The target is the tape measure chaperone from Eclunavirus, or possibly one domain of it: MAKMKLTIKKRPNFNLKLELQMPDTDDLAVVNLTVEHRKAKELGALFNAPPEERLDDVTFFKEFVKGWDLEEEFNDENIREVIEWFPNIMVTFTYEYMKALTGQRVKN

The starting nanobody, numbered sequentially along its chain: DVQLQESGGGLVQAGGSLRLSCAASGSFLDEWFVGWWRQAPGKEREFVARILIGRYIDLADSVKGRFTISIDSAENTLALQMNRLKPEDTAVYYCFAEGDDEYWGQGTQVTVSS

The two are predicted to dock like this:
Amino acid sequence: MAKMKLTIKKRPNFNLKLELQMPDTDDLAVVNLTVEHRKAKELGALFNAPPEERLDDVTFFKEFVKGWDLEEEFNDENIREVIEWFPNIMVTFTYEYMKALTGQRVKN
Amino acid sequence: DVQLQESGGGLVQAGGSLRLSCAASGSFLDEWFVGWWRQAPGKEREFVARILIGRYIDLADSVKGRFTISIDSAENTLALQMNRLKPEDTAVYYCFAEGDDEYWGQGTQVTVSS
């Protein structure tokens, strides 16, 4: 396993695999997201915002997610459709993204 | 350092309700994940419910529709409302908060008699 030297330069986007429960099968739906590596300071303004200051789900999702491996184009309409079809996606994304960022800090 | 203290546990008959509370020495809204885990005798600690970034609620399948989690910002307490309790809900319930570090309460016993 290769190791990377710590740098203060902007880190590249990375892959985040999500596995979502399906209502009609034991199988999981899989989507691979391309997500931006964000600094802790950049996260603070978006996290734990009062309800009146919160971004809607599509806008919030796009703050961190820059692409996906779905056949559909990555755009607001299709992101809304995905959220409506898979309501757990925002929970799963938020959890997995924060664990990925936390694990990277621990490794350094 | 965040200190967490649970209250509201006790003995209840099946089908009854209990409300657990957790007080914190710091704001729950400063943590990324806050929630509840439980541990029955002889079993591993298991996830029950959590609030992510003050915004999204995640519930274990076994408690969906029966348990509700919330933060009371005025009192700075994390609550778990437990309805339609079953004997299999019997466990020690732990409050937790996670950000840069993990913090755990000492636990409160919930016992559901049949």

All structures and changes in binding described here are computed predictions, not measurements.

What happens when the starting design, our first reference, takes W32V, G54K and R55S together? Predicted binding is greatly reduced, and the model finds no reliable pose. In the reference, Trp32 of CDR1 rests on the target's Met98 and Thr102. In CDR2, the backbone of Gly54 hydrogen-bonds to target Asn48 and Arg54, while Arg55 forms a salt bridge with target Asp57. Valine offers less surface than tryptophan and serine cannot supply the charge, but the three effects can't be separated.

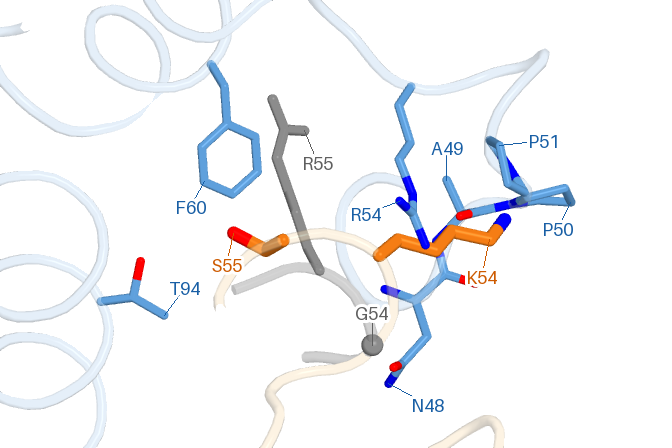
R55S and G54K, overlaid on the reference pose near target Asn48, Arg54 and Phe60, with old side chains gray, new ones orange and target residues blue. These views use one predicted model apiece and draw its polar contacts as dashes; the text follows the consensus of the predictions, so the two can differ.

What does G54Y do alone? It is predicted to impair binding severely, leaving no dependable pose. Glycine makes its hydrogen bonds to the target through the backbone, so a bulky ring here may crowd its surroundings or alter the shape of the loop.

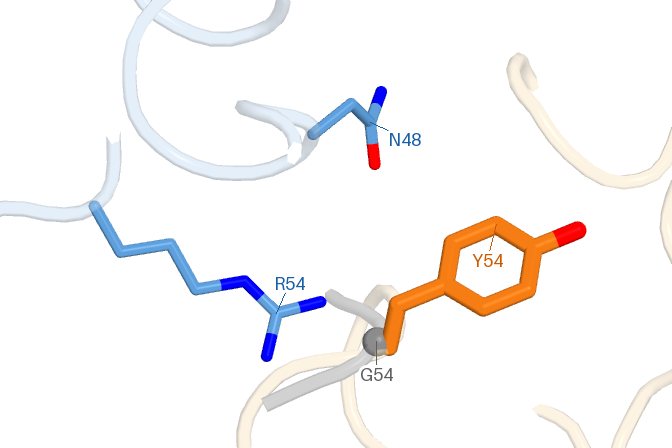
G54Y beside the target's Asn48 and Arg54.

How does F33W fare in CDR1? Predicted binding falls sharply, and the nanobody can't be placed with confidence. Its Phe33 lies against Tyr95 and Met98 on a target helix. Tryptophan keeps the aromatic character but adds a second ring, for which there may be no room.

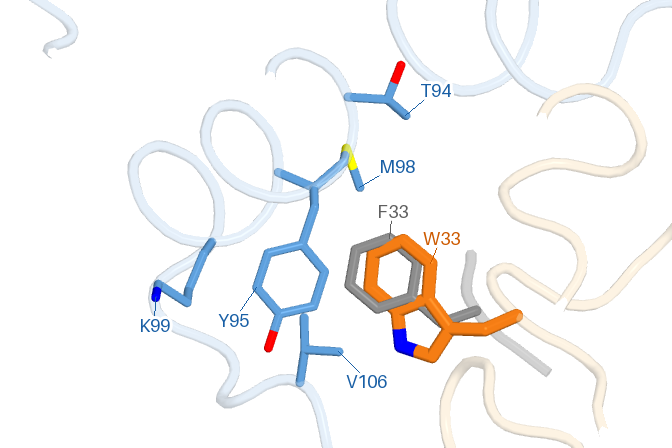
F33W with the target's Tyr95, Met98 and Lys99.

What about Y56Q, D58N and D100E? The trio is predicted to destabilize the complex greatly, and no clear pose emerges. In CDR2, Tyr56 hydrogen-bonds to target Asp57 and touches Met90, and Asp58 sits against target Val91. Asp100 in CDR3 has no steady partner. Losing the tyrosine ring is a plausible cause, though this round doesn't isolate it.

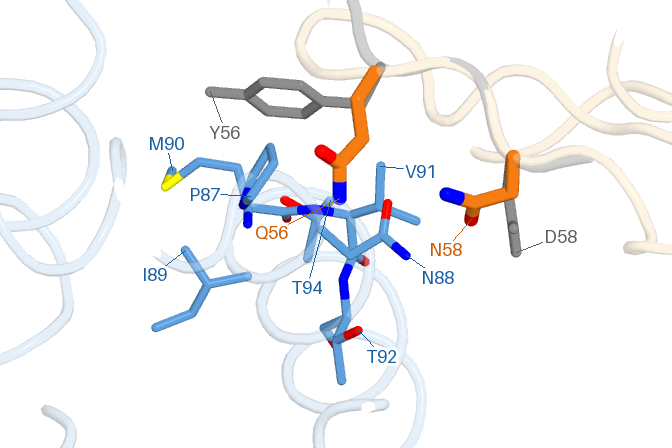
Y56Q and D58N, overlaid on the reference pose near target Met90, Val91 and Thr94.

What does F33L bring? It is predicted to improve binding, and it becomes the reference. Leu33 keeps the contact with target Tyr95 and gives up Met98, but its neighbors gain: the binder's Trp32 now reaches Tyr95 and Lys99, and its Ile53 reaches Met98. Taken with the tryptophan result, this suggests that a smaller hydrophobic side chain lets the surrounding residues settle against the helix.

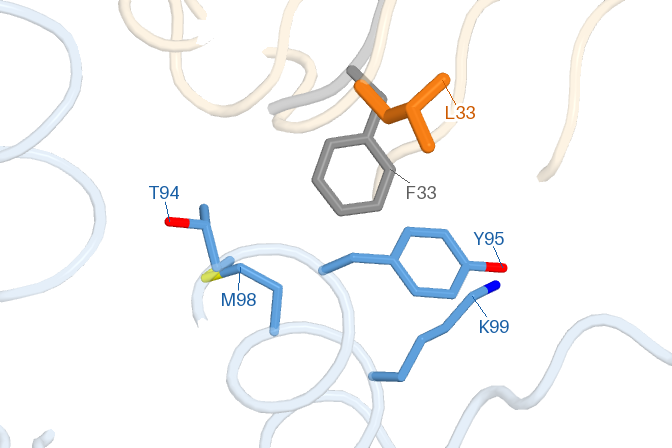
F33L with the target's Tyr95, Met98 and Lys99.

How do L29S, L52I and G54R work together? Predicted binding is improved, and all three carry forward into a new reference. The binder's position 29 trades a faint touch on target Phe47 for one on Asn48. Ile52 covers target Thr94 and Tyr95 as leucine did, and the new Arg54 keeps a backbone hydrogen bond to the target's own Arg54. Nearby, binder Tyr56 picks up target Val91. These modest shifts don't reveal which substitution helps, but position 54 evidently can hold more than glycine.

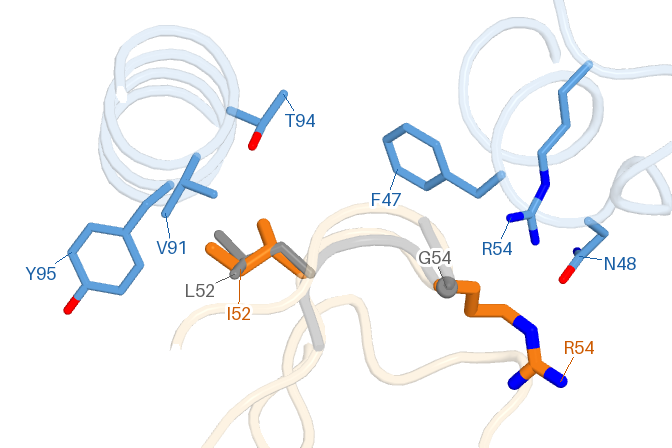
L52I and G54R near the target's Asn48, Arg54, Thr94 and Tyr95.

What follows from R54S with Y56N? The pair is predicted to impair binding heavily, with no trustworthy pose. The reference's Tyr56 spans target Phe60, Met90, Val91 and Thr94 while hydrogen-bonding to Asp57. Asparagine can form hydrogen bonds, but it lacks both the reach and the broad nonpolar face. Removing the binder's arginine may add to the loss.

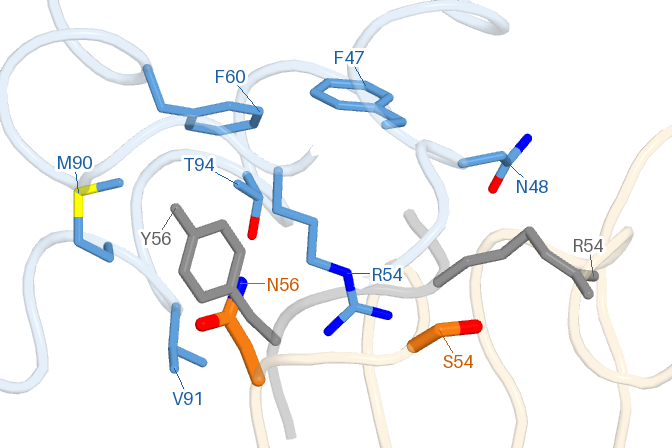
Y56N and R54S near the target's Arg54, Phe60, Met90 and Val91.

And R50K with R54Y, both in CDR2? Predicted binding drops steeply. Yet Lys50 still lies against target Tyr95, and Tyr54 retains the backbone hydrogen bond to target Arg54, so the contacts don't explain the result. Tyrosine at 54 also fared badly alone, which makes it a suspect without clearing the lysine.

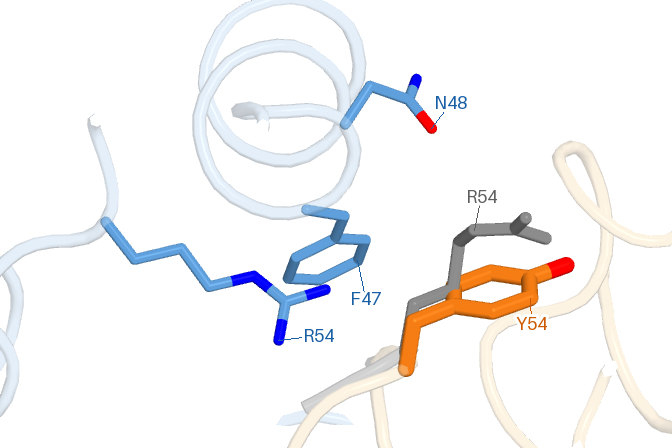
R54Y beside the target's Phe47, Asn48 and Arg54.

What is the effect of I53K? The complex is predicted to be strongly destabilized, and its pose becomes uncertain. The binder's Ile53 sits in a largely hydrophobic pocket formed by target Phe47, Phe60, Thr94 and Met98. Lysine would bring a charge into that pocket, and burying a charge without a partner is usually costly.

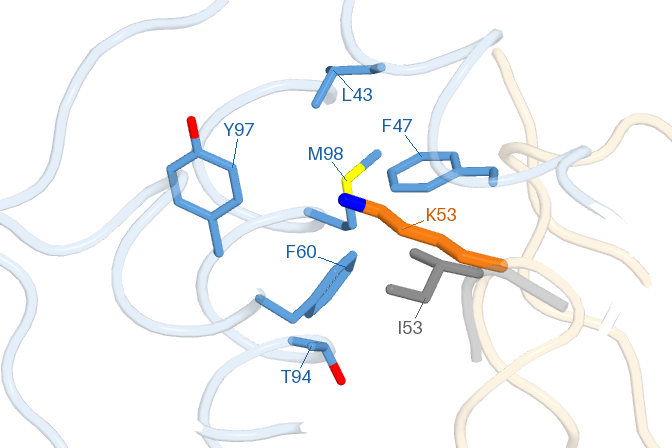
I53K, overlaid on the reference pose among target Phe47, Phe60, Thr94 and Met98.

Where do L33F and I52A lead? To a large reduction in predicted binding, without a convincing pose. The binder's Leu33, by now only brushing target Tyr95, reverts to the phenylalanine that was less favored earlier. Alanine at 52 removes most of the side chain that covered target Thr94 and Tyr95. Since the starting design held a pose with Phe33, the lost packing probably contributes too.

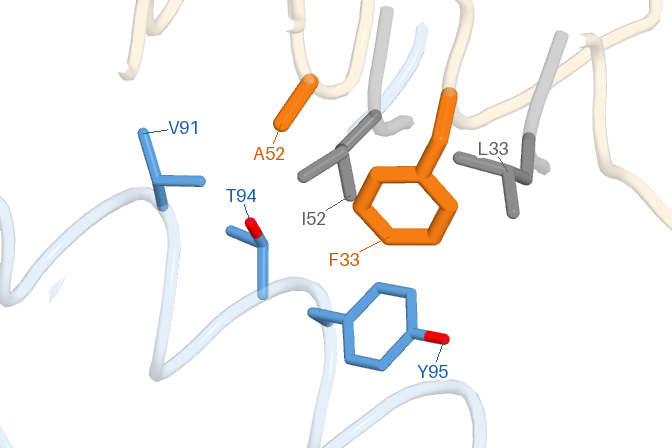
I52A and L33F near the target's Val91, Thr94 and Tyr95.

What does Y56V do by itself? It is predicted to weaken binding substantially. Valine still touches target Met90, Val91 and Thr94, but the hydrogen bond to Asp57 and the contact with Phe60 disappear, and binder Arg50 no longer rests on target Tyr95. A small hydrophobic group appears to do only part of tyrosine's job, just as the polar replacements seemed to.

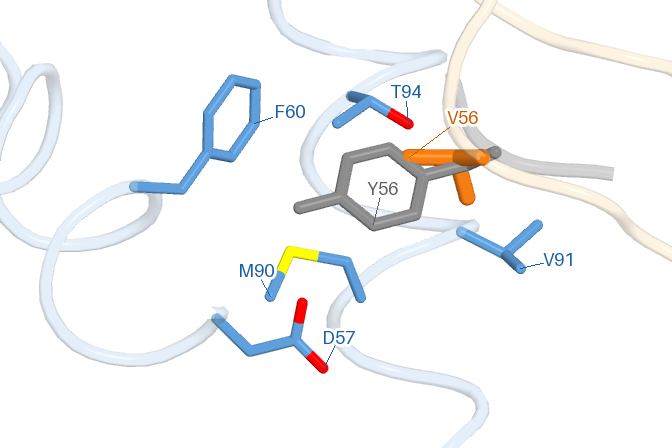
Y56V with the target's Asp57, Phe60, Met90, Val91 and Thr94.

How does the design respond to I53W and R54L? Predicted binding is much reduced. Trp53 keeps isoleucine's partners and extends to target Phe64 and Tyr97, while Leu54 loses the backbone hydrogen bond and only grazes target Arg54. More contacts need not mean a better fit: the large ring may strain the pocket, or the change at 54 may outweigh any gain.

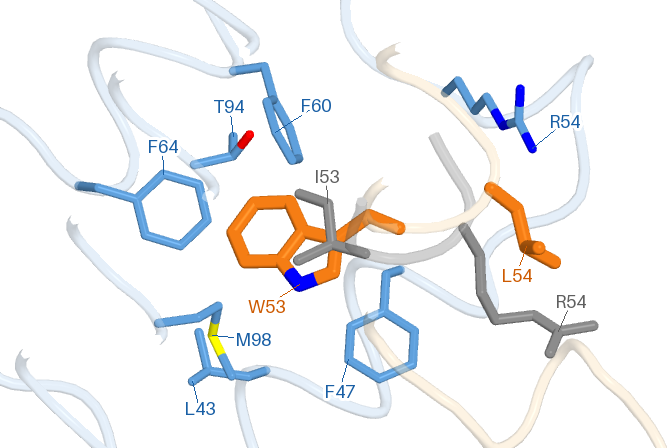
I53W and R54L near the target's Phe47, Arg54, Phe60 and Phe64.

What comes of S29T and I57K? Predicted binding is essentially unchanged, so the reference stays. Thr29 makes fuller contact with target Asn48 than serine did, and the binder's residue 57 only skims target Val91, whether it is isoleucine or lysine. Both positions seem peripheral enough to tolerate these substitutions.

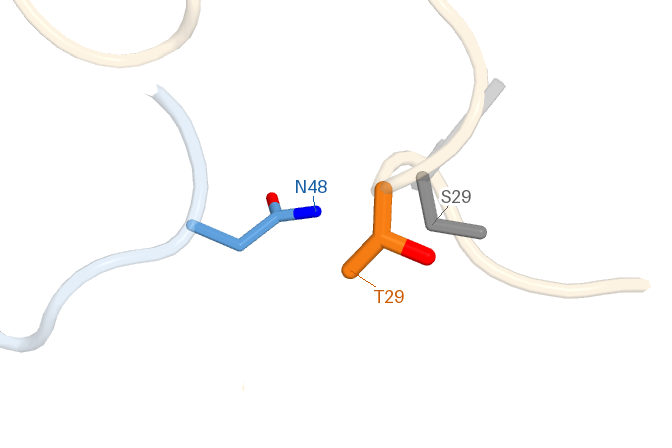
S29T beside the target's Asn48.

What happens with I53V and D100T? Together they are predicted to stabilize the complex, and this design becomes the reference. Val53, one carbon smaller than isoleucine, still meets target Phe47, Phe60, Thr94 and Met98. Position 100 gives up a salt bridge that Asp100 had formed with target Arg105, and threonine just brushes Gln104. Meanwhile binder Ser29 gains a backbone hydrogen bond to target Asn48. The loops may be seating a little better, though neither substitution can claim the credit alone.

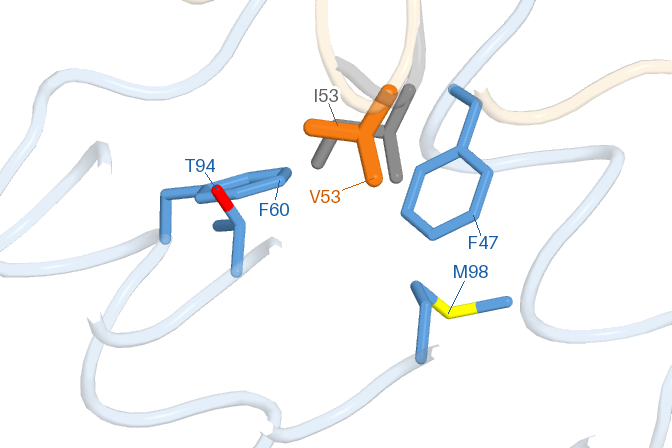
I53V among the target's Phe47, Phe60, Thr94 and Met98.

How do I52H and R54F compare with that? They are predicted to impair binding drastically, and no pose is well supported. In the current reference, Ile52 lies across target Val91, Thr94 and Tyr95, and the binder's Arg54 leans on target Phe47 while hydrogen-bonding to Asn48. Histidine puts a polar ring on a mostly nonpolar patch, and phenylalanine has no side-chain hydrogen-bond donor. Either could be responsible.

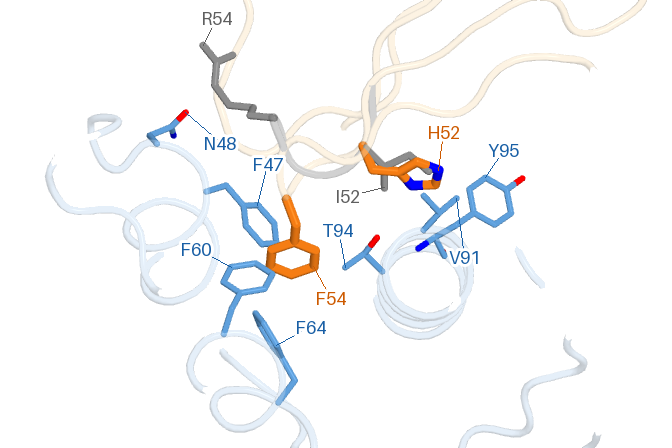
R54F and I52H, overlaid on the reference pose near target Phe47, Asn48, Val91 and Tyr95.

What about R54W with D58T? Predicted binding is far weaker, and the reference stands. Trp54 makes a backbone hydrogen bond to target Arg54 in place of arginine's contacts with Phe47 and Asn48. Thr58 touches target Val91 as aspartate did. Elsewhere, binder Val53 loses target Met98 and binder Tyr56 no longer packs against target Asp57. This hints that the ring displaces CDR2, although a role for D58T can't be excluded.

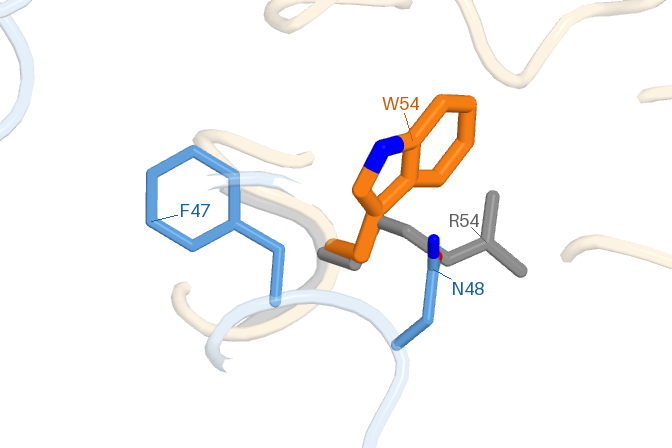
R54W beside the target's Phe47 and Asn48.

The best design overall therefore carries L29S, F33L, L52I, I53V, G54R and D100T. It is predicted to bind far better than the starting nanobody, with moderate confidence in the modelled interface.

Its sequence is: DVQLQESGGGLVQAGGSLRLSCAASGSFSDEWLVGWWRQAPGKEREFVARIIVRRYIDLADSVKGRFTISIDSAENTLALQMNRLKPEDTAVYYCFAEGTDEYWGQGTQVTVSS

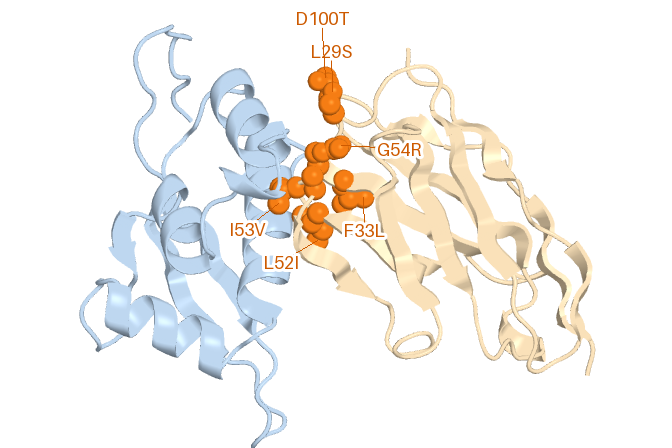
The final complex, with the target pale blue, the binder pale orange and the side chains that differ from the start as orange spheres.

For this target, the predictions favor a closely fitted CDR2 on a hydrophobic, mostly helical surface. Binder position 53 suits a compact branched side chain, valine or isoleucine, in the pocket of target Phe47, Phe60, Thr94 and Met98. Position 52 suits isoleucine or leucine against target Thr94 and Tyr95. Tyrosine is favored at 56, where it combines broad packing with a hydrogen bond to target Asp57, and binder Arg55 adds a salt bridge to that same aspartate. At 54, the favored designs have arginine, which can reach target Phe47 and Asn48.

Around this core, the predictions favor leucine over aromatic rings at binder position 33, with Trp32 lying along target Tyr95, Met98 and Lys99. The best design also keeps Arg50 on target Tyr95, Asp58 on Val91 and Glu98 paired with Lys99, though none was tested alone. The clearest things to avoid are lysine at 53, tryptophan at 33 and a small replacement for Tyr56. Aromatic rings at 54 also look unfavorable, since every design carrying one has much weaker predicted binding.